The target is eukaryotic translation initiation factor 4E from Artemia franciscana: MQTEGLMIQNMNNTSSESGEGLEGPHLPTSDELKQWTFYMRDATGQRGNWDKTLQEIHSFDTVKGFWELLYHMAKPSQIKQNPRTKEAKNISIFRKGISPRWEDPANSNGGRFEMNISADKLGSSLEIDKLWEDLILLMIGENFGELNEKIHGVDLAIRRREYRLSLWVGECDEQAKSLMIEKIKSISDVEIRFENHTW

The starting antibody Fv, numbered sequentially along each chain, was: VH: QVQLQESGPGLVKPSQTLSLTCSFSGFSLSTSFMIVGWIRQPSGKGLEWLAHIIPLDYKVYNPSLKSRLTISKDTSKNQVSLKITSVTAADTAVYFCARSRHMVAGDQDWGQGTLVTVSS VL: DIQMTQSTSSLSASVGDRVTITCRASQDINNRLSWYQQKPGKAVKLLIYYASNLQSGVPSRFSGSGSGTDYTLTISSLQQEDFATYFCLQSSSLQWTFGQGTKLEIK

In silico complex, binder last:
Amino acid sequence: MQTEGLMIQNMNNTSSESGEGLEGPHLPTSDELKQWTFYMRDATGQRGNWDKTLQEIHSFDTVKGFWELLYHMAKPSQIKQNPRTKEAKNISIFRKGISPRWEDPANSNGGRFEMNISADKLGSSLEIDKLWEDLILLMIGENFGELNEKIHGVDLAIRRREYRLSLWVGECDEQAKSLMIEKIKSISDVEIRFENHTW
Amino acid sequence: QVQLQESGPGLVKPSQTLSLTCSFSGFSLSTSFMIVGWIRQPSGKGLEWLAHIIPLDYKVYNPSLKSRLTISKDTSKNQVSLKITSVTAADTAVYFCARSRHMVAGDQDWGQGTLVTVSS
Amino acid sequence: DIQMTQSTSSLSASVGDRVTITCRASQDINNRLSWYQQKPGKAVKLLIYYASNLQSGVPSRFSGSGSGTDYTLTISSLQQEDFATYFCLQSSSLQWTFGQGTKLEIK
């Protein structure tokens, strides 16, 4: 189950049937996306108030907007950790209306597909940067077919010795989970575990 | 291993459209998120970036040439193409295609290049 | 537009020399810089990406350094096969820019 339509739907056919011969110069192929929001969390030095550590940074709804955001962000491998603390820094991109919190009603009955990547290995820096970007591309490019509406966001926890990359999803049965895992495996061989957000 | 191969017409007359194709082996455009682009080098001169196509079919063009350039992707053929309209002698160059796996790392693999001469 | 400047267009050196080639960006490019080697009749070859990461298969005598706007390619002990033209590329924006190249010639 994949969004072959999205890779093909950029065939520029969605909106302009009326007035097609009346529109002026050629316009670029539509680059519209659903709306997504970038968040950052820095819990360094904060205790007991997880909500205050989360910052909504920027929203986008175009492919151009996404790439401009991504080009200005520090890459996962460039985000420094204080080696003396256990607190993670998080970056995430979530569907409009859903926050990167278990307590959000959209997330409370769902779960996440989790991948752990060691931060200590040579070469792993570029691997996490690519995997982070590719997972976001699967999500915002709607590569899960009819399951796209169950995809809520991508979260990356940056810790001292590991990266924890997660795809957050709503409620789904075992068949849906299996299809989602198959799609994630198309971009990486990293082991995938599913974790419920049972409240 | 990853390989890129350019093919083009060799000789093009002024005012015509130059069409170039880059064929890939060792990876698939349909299952991989890649940046694929075109660069040219006139004889004895530096490298000039022309265009690239980024995942989600986003196309970026050199502003000085934008009105004449069209980049496109055909995933079923595992190919990327470039068209340059209204060519002149200034478009005589070796044309390269290149691809990157990582968006900002600059880790490009290049084709060998194909010479295109614009002459009457 | 981000402009990339390689102030030296040609450099003469002997086998065994330590050679440095510089590249300056018109603005901070946050290490999104790569170095390429070009020889006549050969494919353009990636040497260094992300400012300092050595590409697989490239000899360890090549290294990259720098940050912000100023970047350097170093060849610690020049070999006969290293005589070539060297280009930098910035990839920090959607519109990529090459330096004009530095030709390394045998003295």

Every structure here was computed, and every verdict on binding is a prediction drawn from the modeled interface, not a measurement.

The first trial combined heavy-chain Leu56 to Ile with light-chain Ser91 to Arg. Leu56 lay against the target's Val63, Leu137 and Ile140, while Ser91 only grazed its Tyr71. The variant was far less likely to bind, by the model, and the starting design remained the template. No reliable pose emerged. Branching nearer the backbone may have suited the hydrophobic patch poorly, or arginine may have been too bulky.

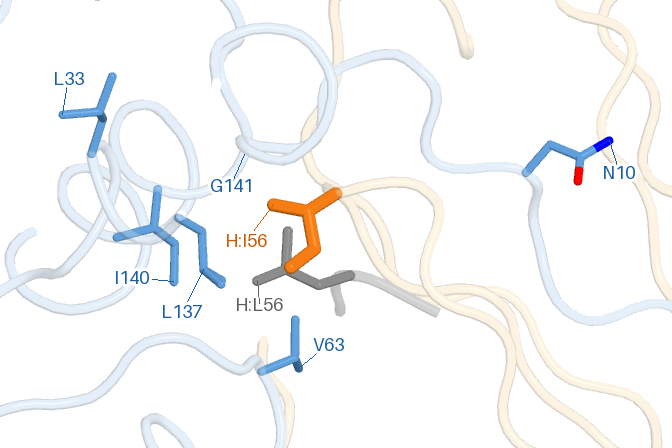
Heavy-chain Leu56 to Ile near Val63, Leu137 and Ile140, with the old side chain gray, the new one orange and target residues blue. Here and below, any dashes link polar atoms that lie close in one sampled model; the description keeps to bonds found in a majority of the models.

The second trial made heavy-chain Leu29 to Phe and Ile54 to Pro. Leu29 had no steady contact with the target, whereas Ile54 rested on its Trp67. The pair was predicted to be severely damaging, and the complex could not be modeled with confidence. Either substitution might have distorted its loop, proline being a particular risk just before the existing Pro55.

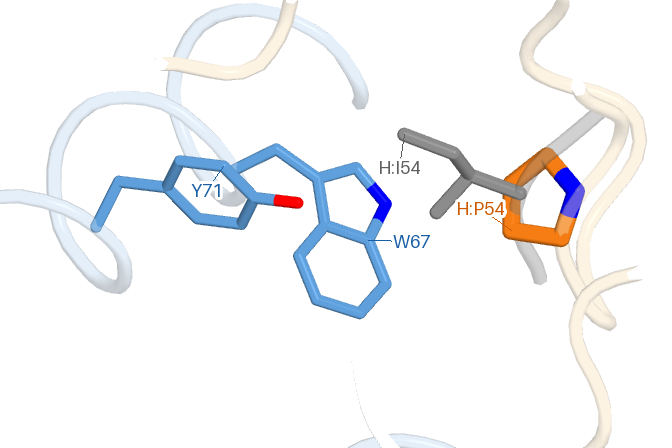
Heavy-chain Ile54 to Pro beside the target's Trp67 and Tyr71, overlaid on the template's pose.

The third trial changed heavy-chain His102 to Glu and Val104 to Met. His102 touched the target's Lys130, and Val104 its Tyr71 and Lys75. By the score, the result was greatly inferior, with no dependable pose. Repulsion between glutamate and the target's nearby Glu133 is one possibility, but the methionine could equally have been responsible.

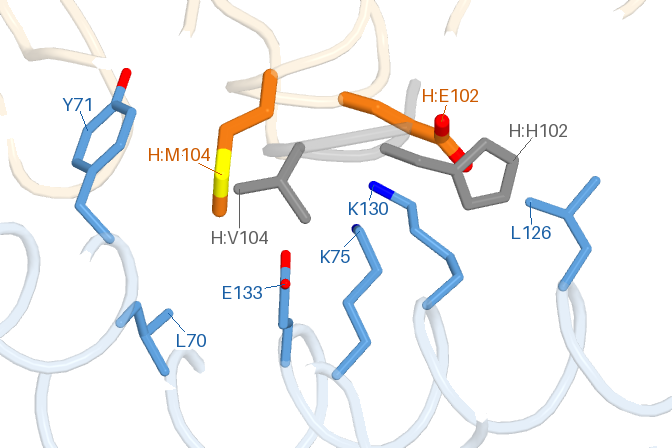
Heavy-chain His102 to Glu and Val104 to Met near the target's Tyr71, Lys75, Lys130 and Glu133.

The fourth trial tested heavy-chain His102 to Pro, again replacing the side chain against the target's Lys130. It was predicted to be tolerated, with no clear gain, and was not retained. In a shifted pose, proline met the target's Trp67 and Glu133, and its backbone hydrogen-bonded to Tyr71. Heavy-chain Arg101 gained salt bridges to the target's Glu133 and Asp134, but heavy-chain Val104 left Lys75 and light-chain Tyr49 left Leu126. Gains and losses apparently balanced.

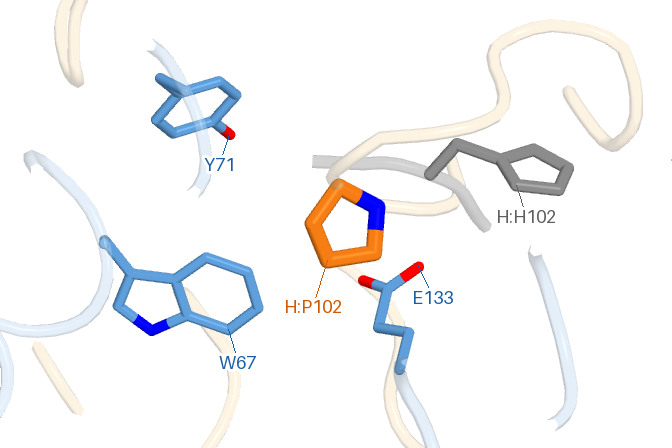
Heavy-chain His102 to Pro with the target's Trp67, Tyr71 and Glu133, the old binder overlaid on the new pose.

The fifth trial paired heavy-chain Leu56 to Ile, at the target's Val63, Leu137 and Ile140, with light-chain Ser93 to Leu, where serine only brushed the target's Tyr71. The model rated this design much less likely to bind and found no trustworthy pose. Ile56, shared with the first trial, came under suspicion, although both variants also enlarged a serine beside Tyr71.

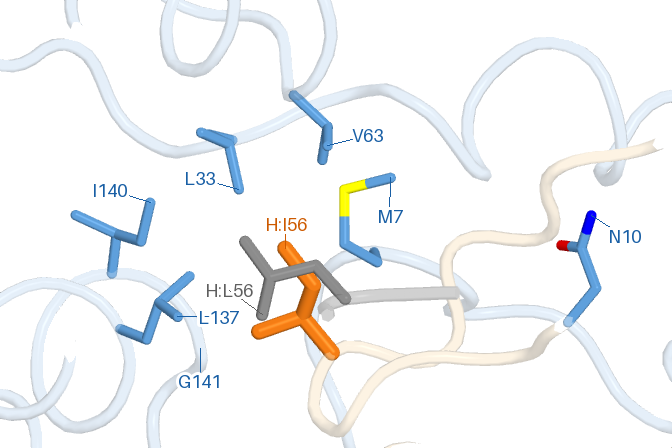
Heavy-chain Leu56 to Ile among the target's Val63, Leu137, Ile140 and Gly141.

The sixth trial joined heavy-chain His102 to Pro with Gly106 to Asp. Histidine touched the target's Lys130, and glycine made no lasting contact. The variant was superior by the score and became the template. Pro102 and Arg101 repeated their new contacts from the fourth trial, while Asp106 lay against the target's Leu126 and formed a salt bridge with Lys130. Since proline alone had been neutral, the advantage probably came from aspartate on this background, plausibly through that charge pairing.

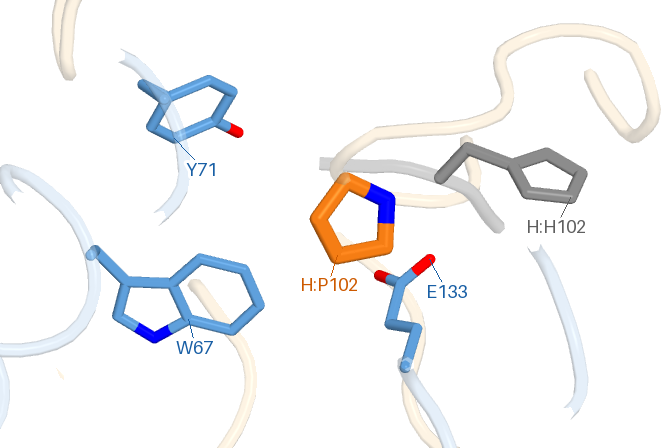
Heavy-chain His102 to Pro near the target's Trp67, Tyr71 and Glu133, the old binder overlaid on the new pose.

The seventh trial made heavy-chain Leu56 to Ile and Tyr58 to Trp. Leu56 now touched the target's Leu6 and Ile8 as well as Val63, Leu137 and Ile140, and Tyr58 touched Asp31, Val63 and Lys64. The prediction was of severe damage, again without a credible pose. Every variant containing Ile56 had fared this way, suggesting that the patch distinguishes shape as well as hydrophobicity, though that substitution was never tested alone.

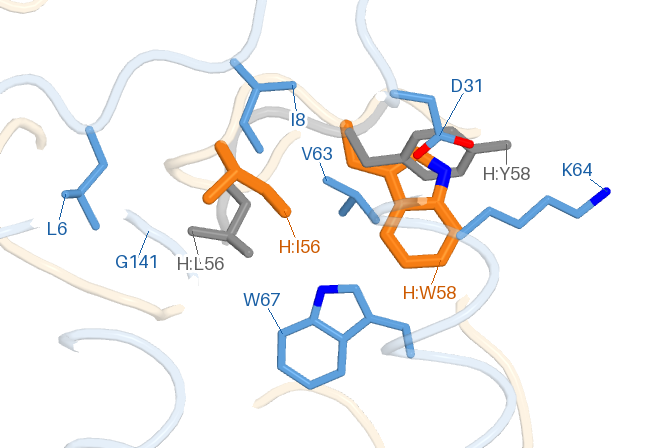
Heavy-chain Leu56 to Ile and Tyr58 to Trp near the target's Val63, Lys64 and Trp67, overlaid on the template's pose.

The eighth trial changed heavy-chain Ile54 to Phe, where isoleucine leaned on the target's Trp67. This was predicted to be advantageous and was carried forward. Phenylalanine reached both Trp67 and Tyr71. As the pose adjusted, heavy-chain Tyr58 met Trp67 and Met103 met the target's Lys75, while light-chain Arg32 lost its hydrogen bonds to the target's backbone. A broad ring probably covered the two aromatic side chains better than isoleucine could.

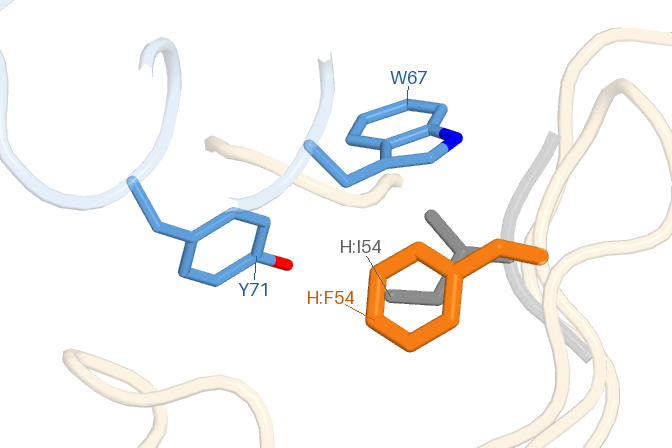
Heavy-chain Ile54 to Phe beside the target's Trp67 and Tyr71, the old binder overlaid on the new pose.

The ninth trial introduced light-chain Ser92 to Tyr, at a position that scarcely reached the target's Tyr71. By the model, the variant was less likely to bind. Tyrosine found the target's Lys75, but the pose moved: heavy-chain Pro55 and Leu56 lost the target's Leu137, and light-chain Tyr50 lost its hydrogen bond to Gln78. A new peripheral contact seems to have cost more valuable ones.

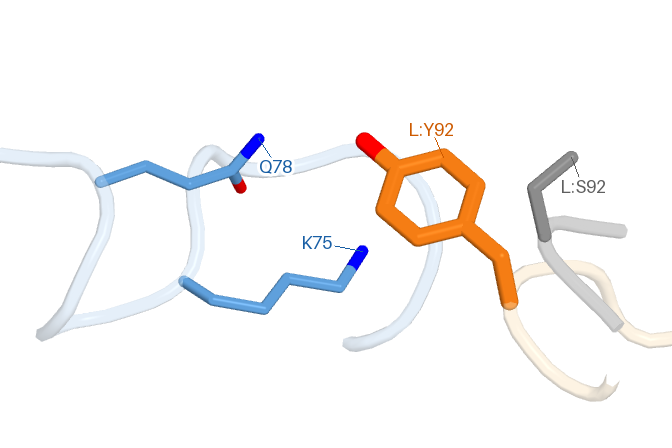
Light-chain Ser92 to Tyr near the target's Lys75 and Gln78.

The tenth trial combined heavy-chain Asp57 to Phe with Tyr58 to Ser. Asp57 had no regular partner, whereas Tyr58 covered the target's Val63, Lys64 and Trp67. The pair proved far inferior by the score. In an altered pose, Phe57 touched the target's Ser30, and Ser58 hydrogen-bonded to Asp31 and kept Val63, but no longer reached Lys64 or Trp67. Losing the tyrosine ring is a plausible cause, though the phenylalanine may have contributed.

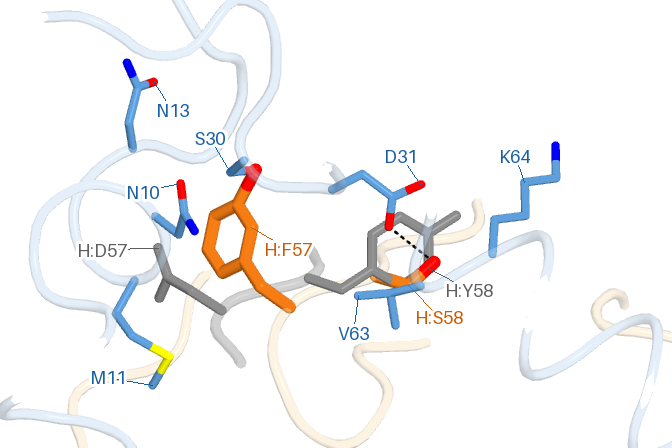
Heavy-chain Asp57 to Phe and Tyr58 to Ser near the target's Ser30, Asp31, Val63 and Lys64.

The eleventh trial was heavy-chain Pro55 to Met. Proline nestled against the target's Trp67 and Leu137, with a backbone hydrogen bond to Trp67. This single substitution was predicted to be highly damaging and left no convincing pose. The compact, rigid ring probably both fitted the site and held the loop in shape, which a long, flexible methionine could not do.

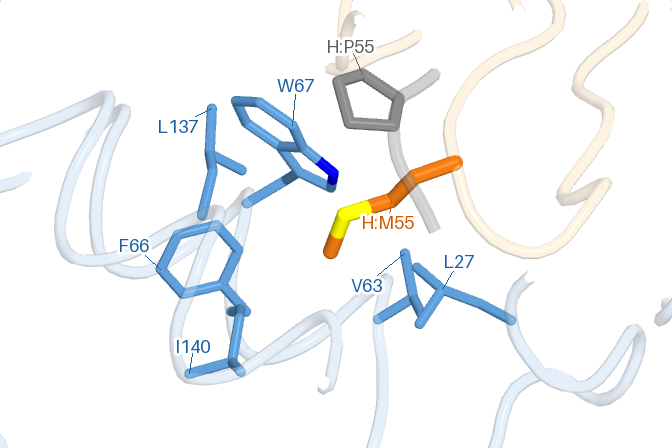
Heavy-chain Pro55 to Met near the target's Val63, Phe66, Trp67 and Leu137.

The twelfth trial made heavy-chain Met103 to Ser and light-chain Leu94 to Met. Met103 touched the target's Leu70, Lys75 and Glu133, its backbone hydrogen-bonding to Glu133, and Leu94 touched Tyr71. The design was more likely to bind, by the model, and became the template. Ser103 kept that bond and lay against Asp129 and Glu133, while Met94 spread across Trp67, Glu68 and Tyr71. In the shifted pose, the backbones of light-chain Ser91 and Ser93 hydrogen-bonded to Tyr71 and heavy-chain Leu56 reached the target's Phe66, although heavy-chain Asp106 lost its salt bridge and Pro102 its hydrogen bond. Closer enclosure of Tyr71 by the light chain may explain the gain, but neither substitution can be credited alone.

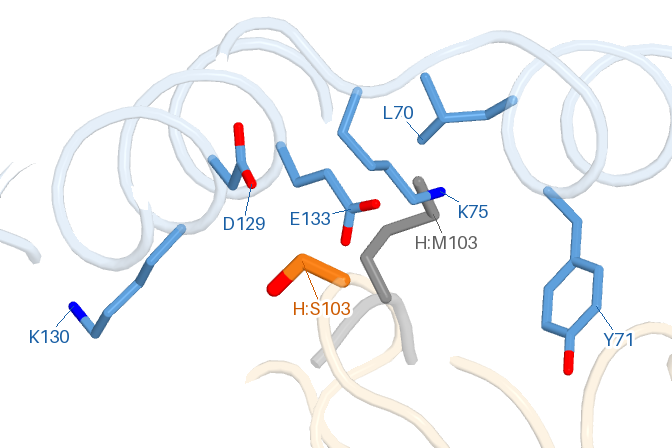
Heavy-chain Met103 to Ser near the target's Leu70, Lys75, Asp129 and Glu133.

The thirteenth trial changed light-chain Ser91 to Asn, where serine's backbone bonded to the target's Tyr71. It was about equal by the score, and serine was kept. Asparagine made only glancing contact, light-chain Ser93 also lost its bond to Tyr71, and heavy-chain Leu56 left the target's Phe66. That these losses cost so little suggests they were not decisive in the preceding trial.

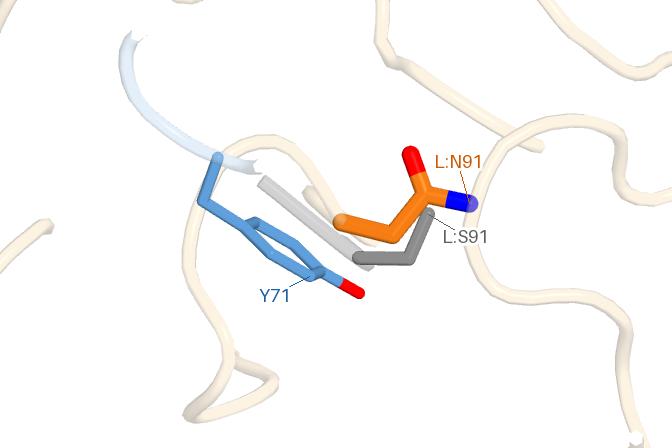
Light-chain Ser91 to Asn beside the target's Tyr71.

The fourteenth trial paired heavy-chain Phe33 to Tyr with Ser103 to Lys. Phe33 lay on the target's Asp134, Leu137 and Leu138, and Ser103 against Asp129 and Glu133. Binding became far less likely, by the model. The pose shifted, and Tyr33 retained only Leu137. Lys103 left the acidic residues to touch the target's Leu70 and Tyr71 and hydrogen-bond to the backbone of Leu70 and Met73. A hydroxyl may have been unwelcome beside the leucines, or lysine may have displaced its loop.

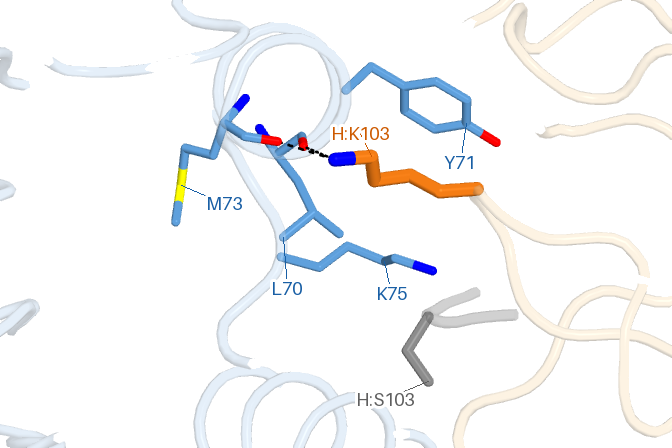
Heavy-chain Ser103 to Lys near the target's Leu70, Tyr71, Met73 and Lys75, the old binder overlaid on the new pose.

The fifteenth trial tested heavy-chain Pro102 to Arg, where proline touched the target's Trp67 and Glu133. The substitution was predicted to be neutral and was not adopted. With the pose changed, arginine formed a salt bridge with Glu133, touched Tyr71 and Lys75, and hydrogen-bonded to the backbone of Leu70 and Met73. The cost of ordering and desolvating a long, charged side chain, together with the loss of contact with Trp67, may have offset these gains.

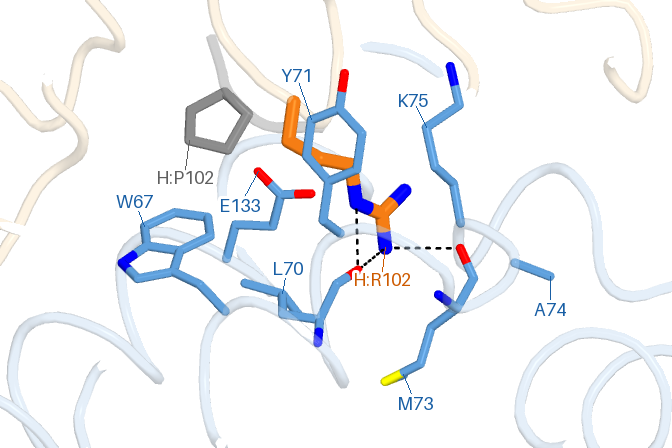
Heavy-chain Pro102 to Arg near the target's Trp67, Leu70, Met73 and Glu133, the old binder overlaid on the new pose.

The best design was that of the twelfth trial, far superior to the start by the score and with a confidently modeled interface. It carried heavy-chain Ile54 to Phe, His102 to Pro, Met103 to Ser and Gly106 to Asp, and light-chain Leu94 to Met: VH: QVQLQESGPGLVKPSQTLSLTCSFSGFSLSTSFMIVGWIRQPSGKGLEWLAHIFPLDYKVYNPSLKSRLTISKDTSKNQVSLKITSVTAADTAVYFCARSRPSVADDQDWGQGTLVTVSS VL: DIQMTQSTSSLSASVGDRVTITCRASQDINNRLSWYQQKPGKAVKLLIYYASNLQSGVPSRFSGSGSGTDYTLTISSLQQEDFATYFCLQSSSMQWTFGQGTKLEIK

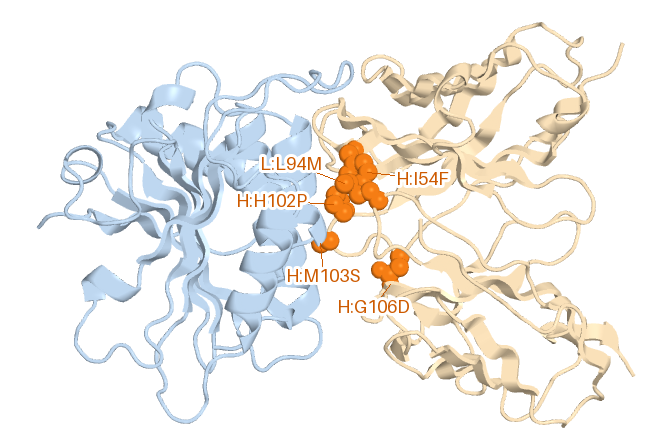
The final complex, with the target pale blue, the binder pale orange and the substituted side chains as orange spheres.

The predictions favor a binder that covers the target's Trp67 and Tyr71 and the adjoining hydrophobic surface of Val63, Leu137, Leu138 and Ile140. On the heavy chain, that means an aromatic ring at 54 and proline at 55, with Leu56, Tyr58 and Phe33 best left intact, although these were only altered in pairs. Heavy-chain Arg101 complements the target's Asp134, and position 102 accepts histidine, proline or arginine. Aspartate at 106 helped, though its salt bridge did not persist. A small serine at heavy-chain 103 was favored together with a flexible methionine at light-chain 94, while light-chain Tyr50 supplies a hydrogen bond to the target's Gln78. The predictions argue against replacing heavy-chain Pro55 with a long side chain, against adding bulk at light-chain 91 to 93 beyond a modest asparagine at 91, and against seeking peripheral contacts at the expense of the central hydrophobic packing.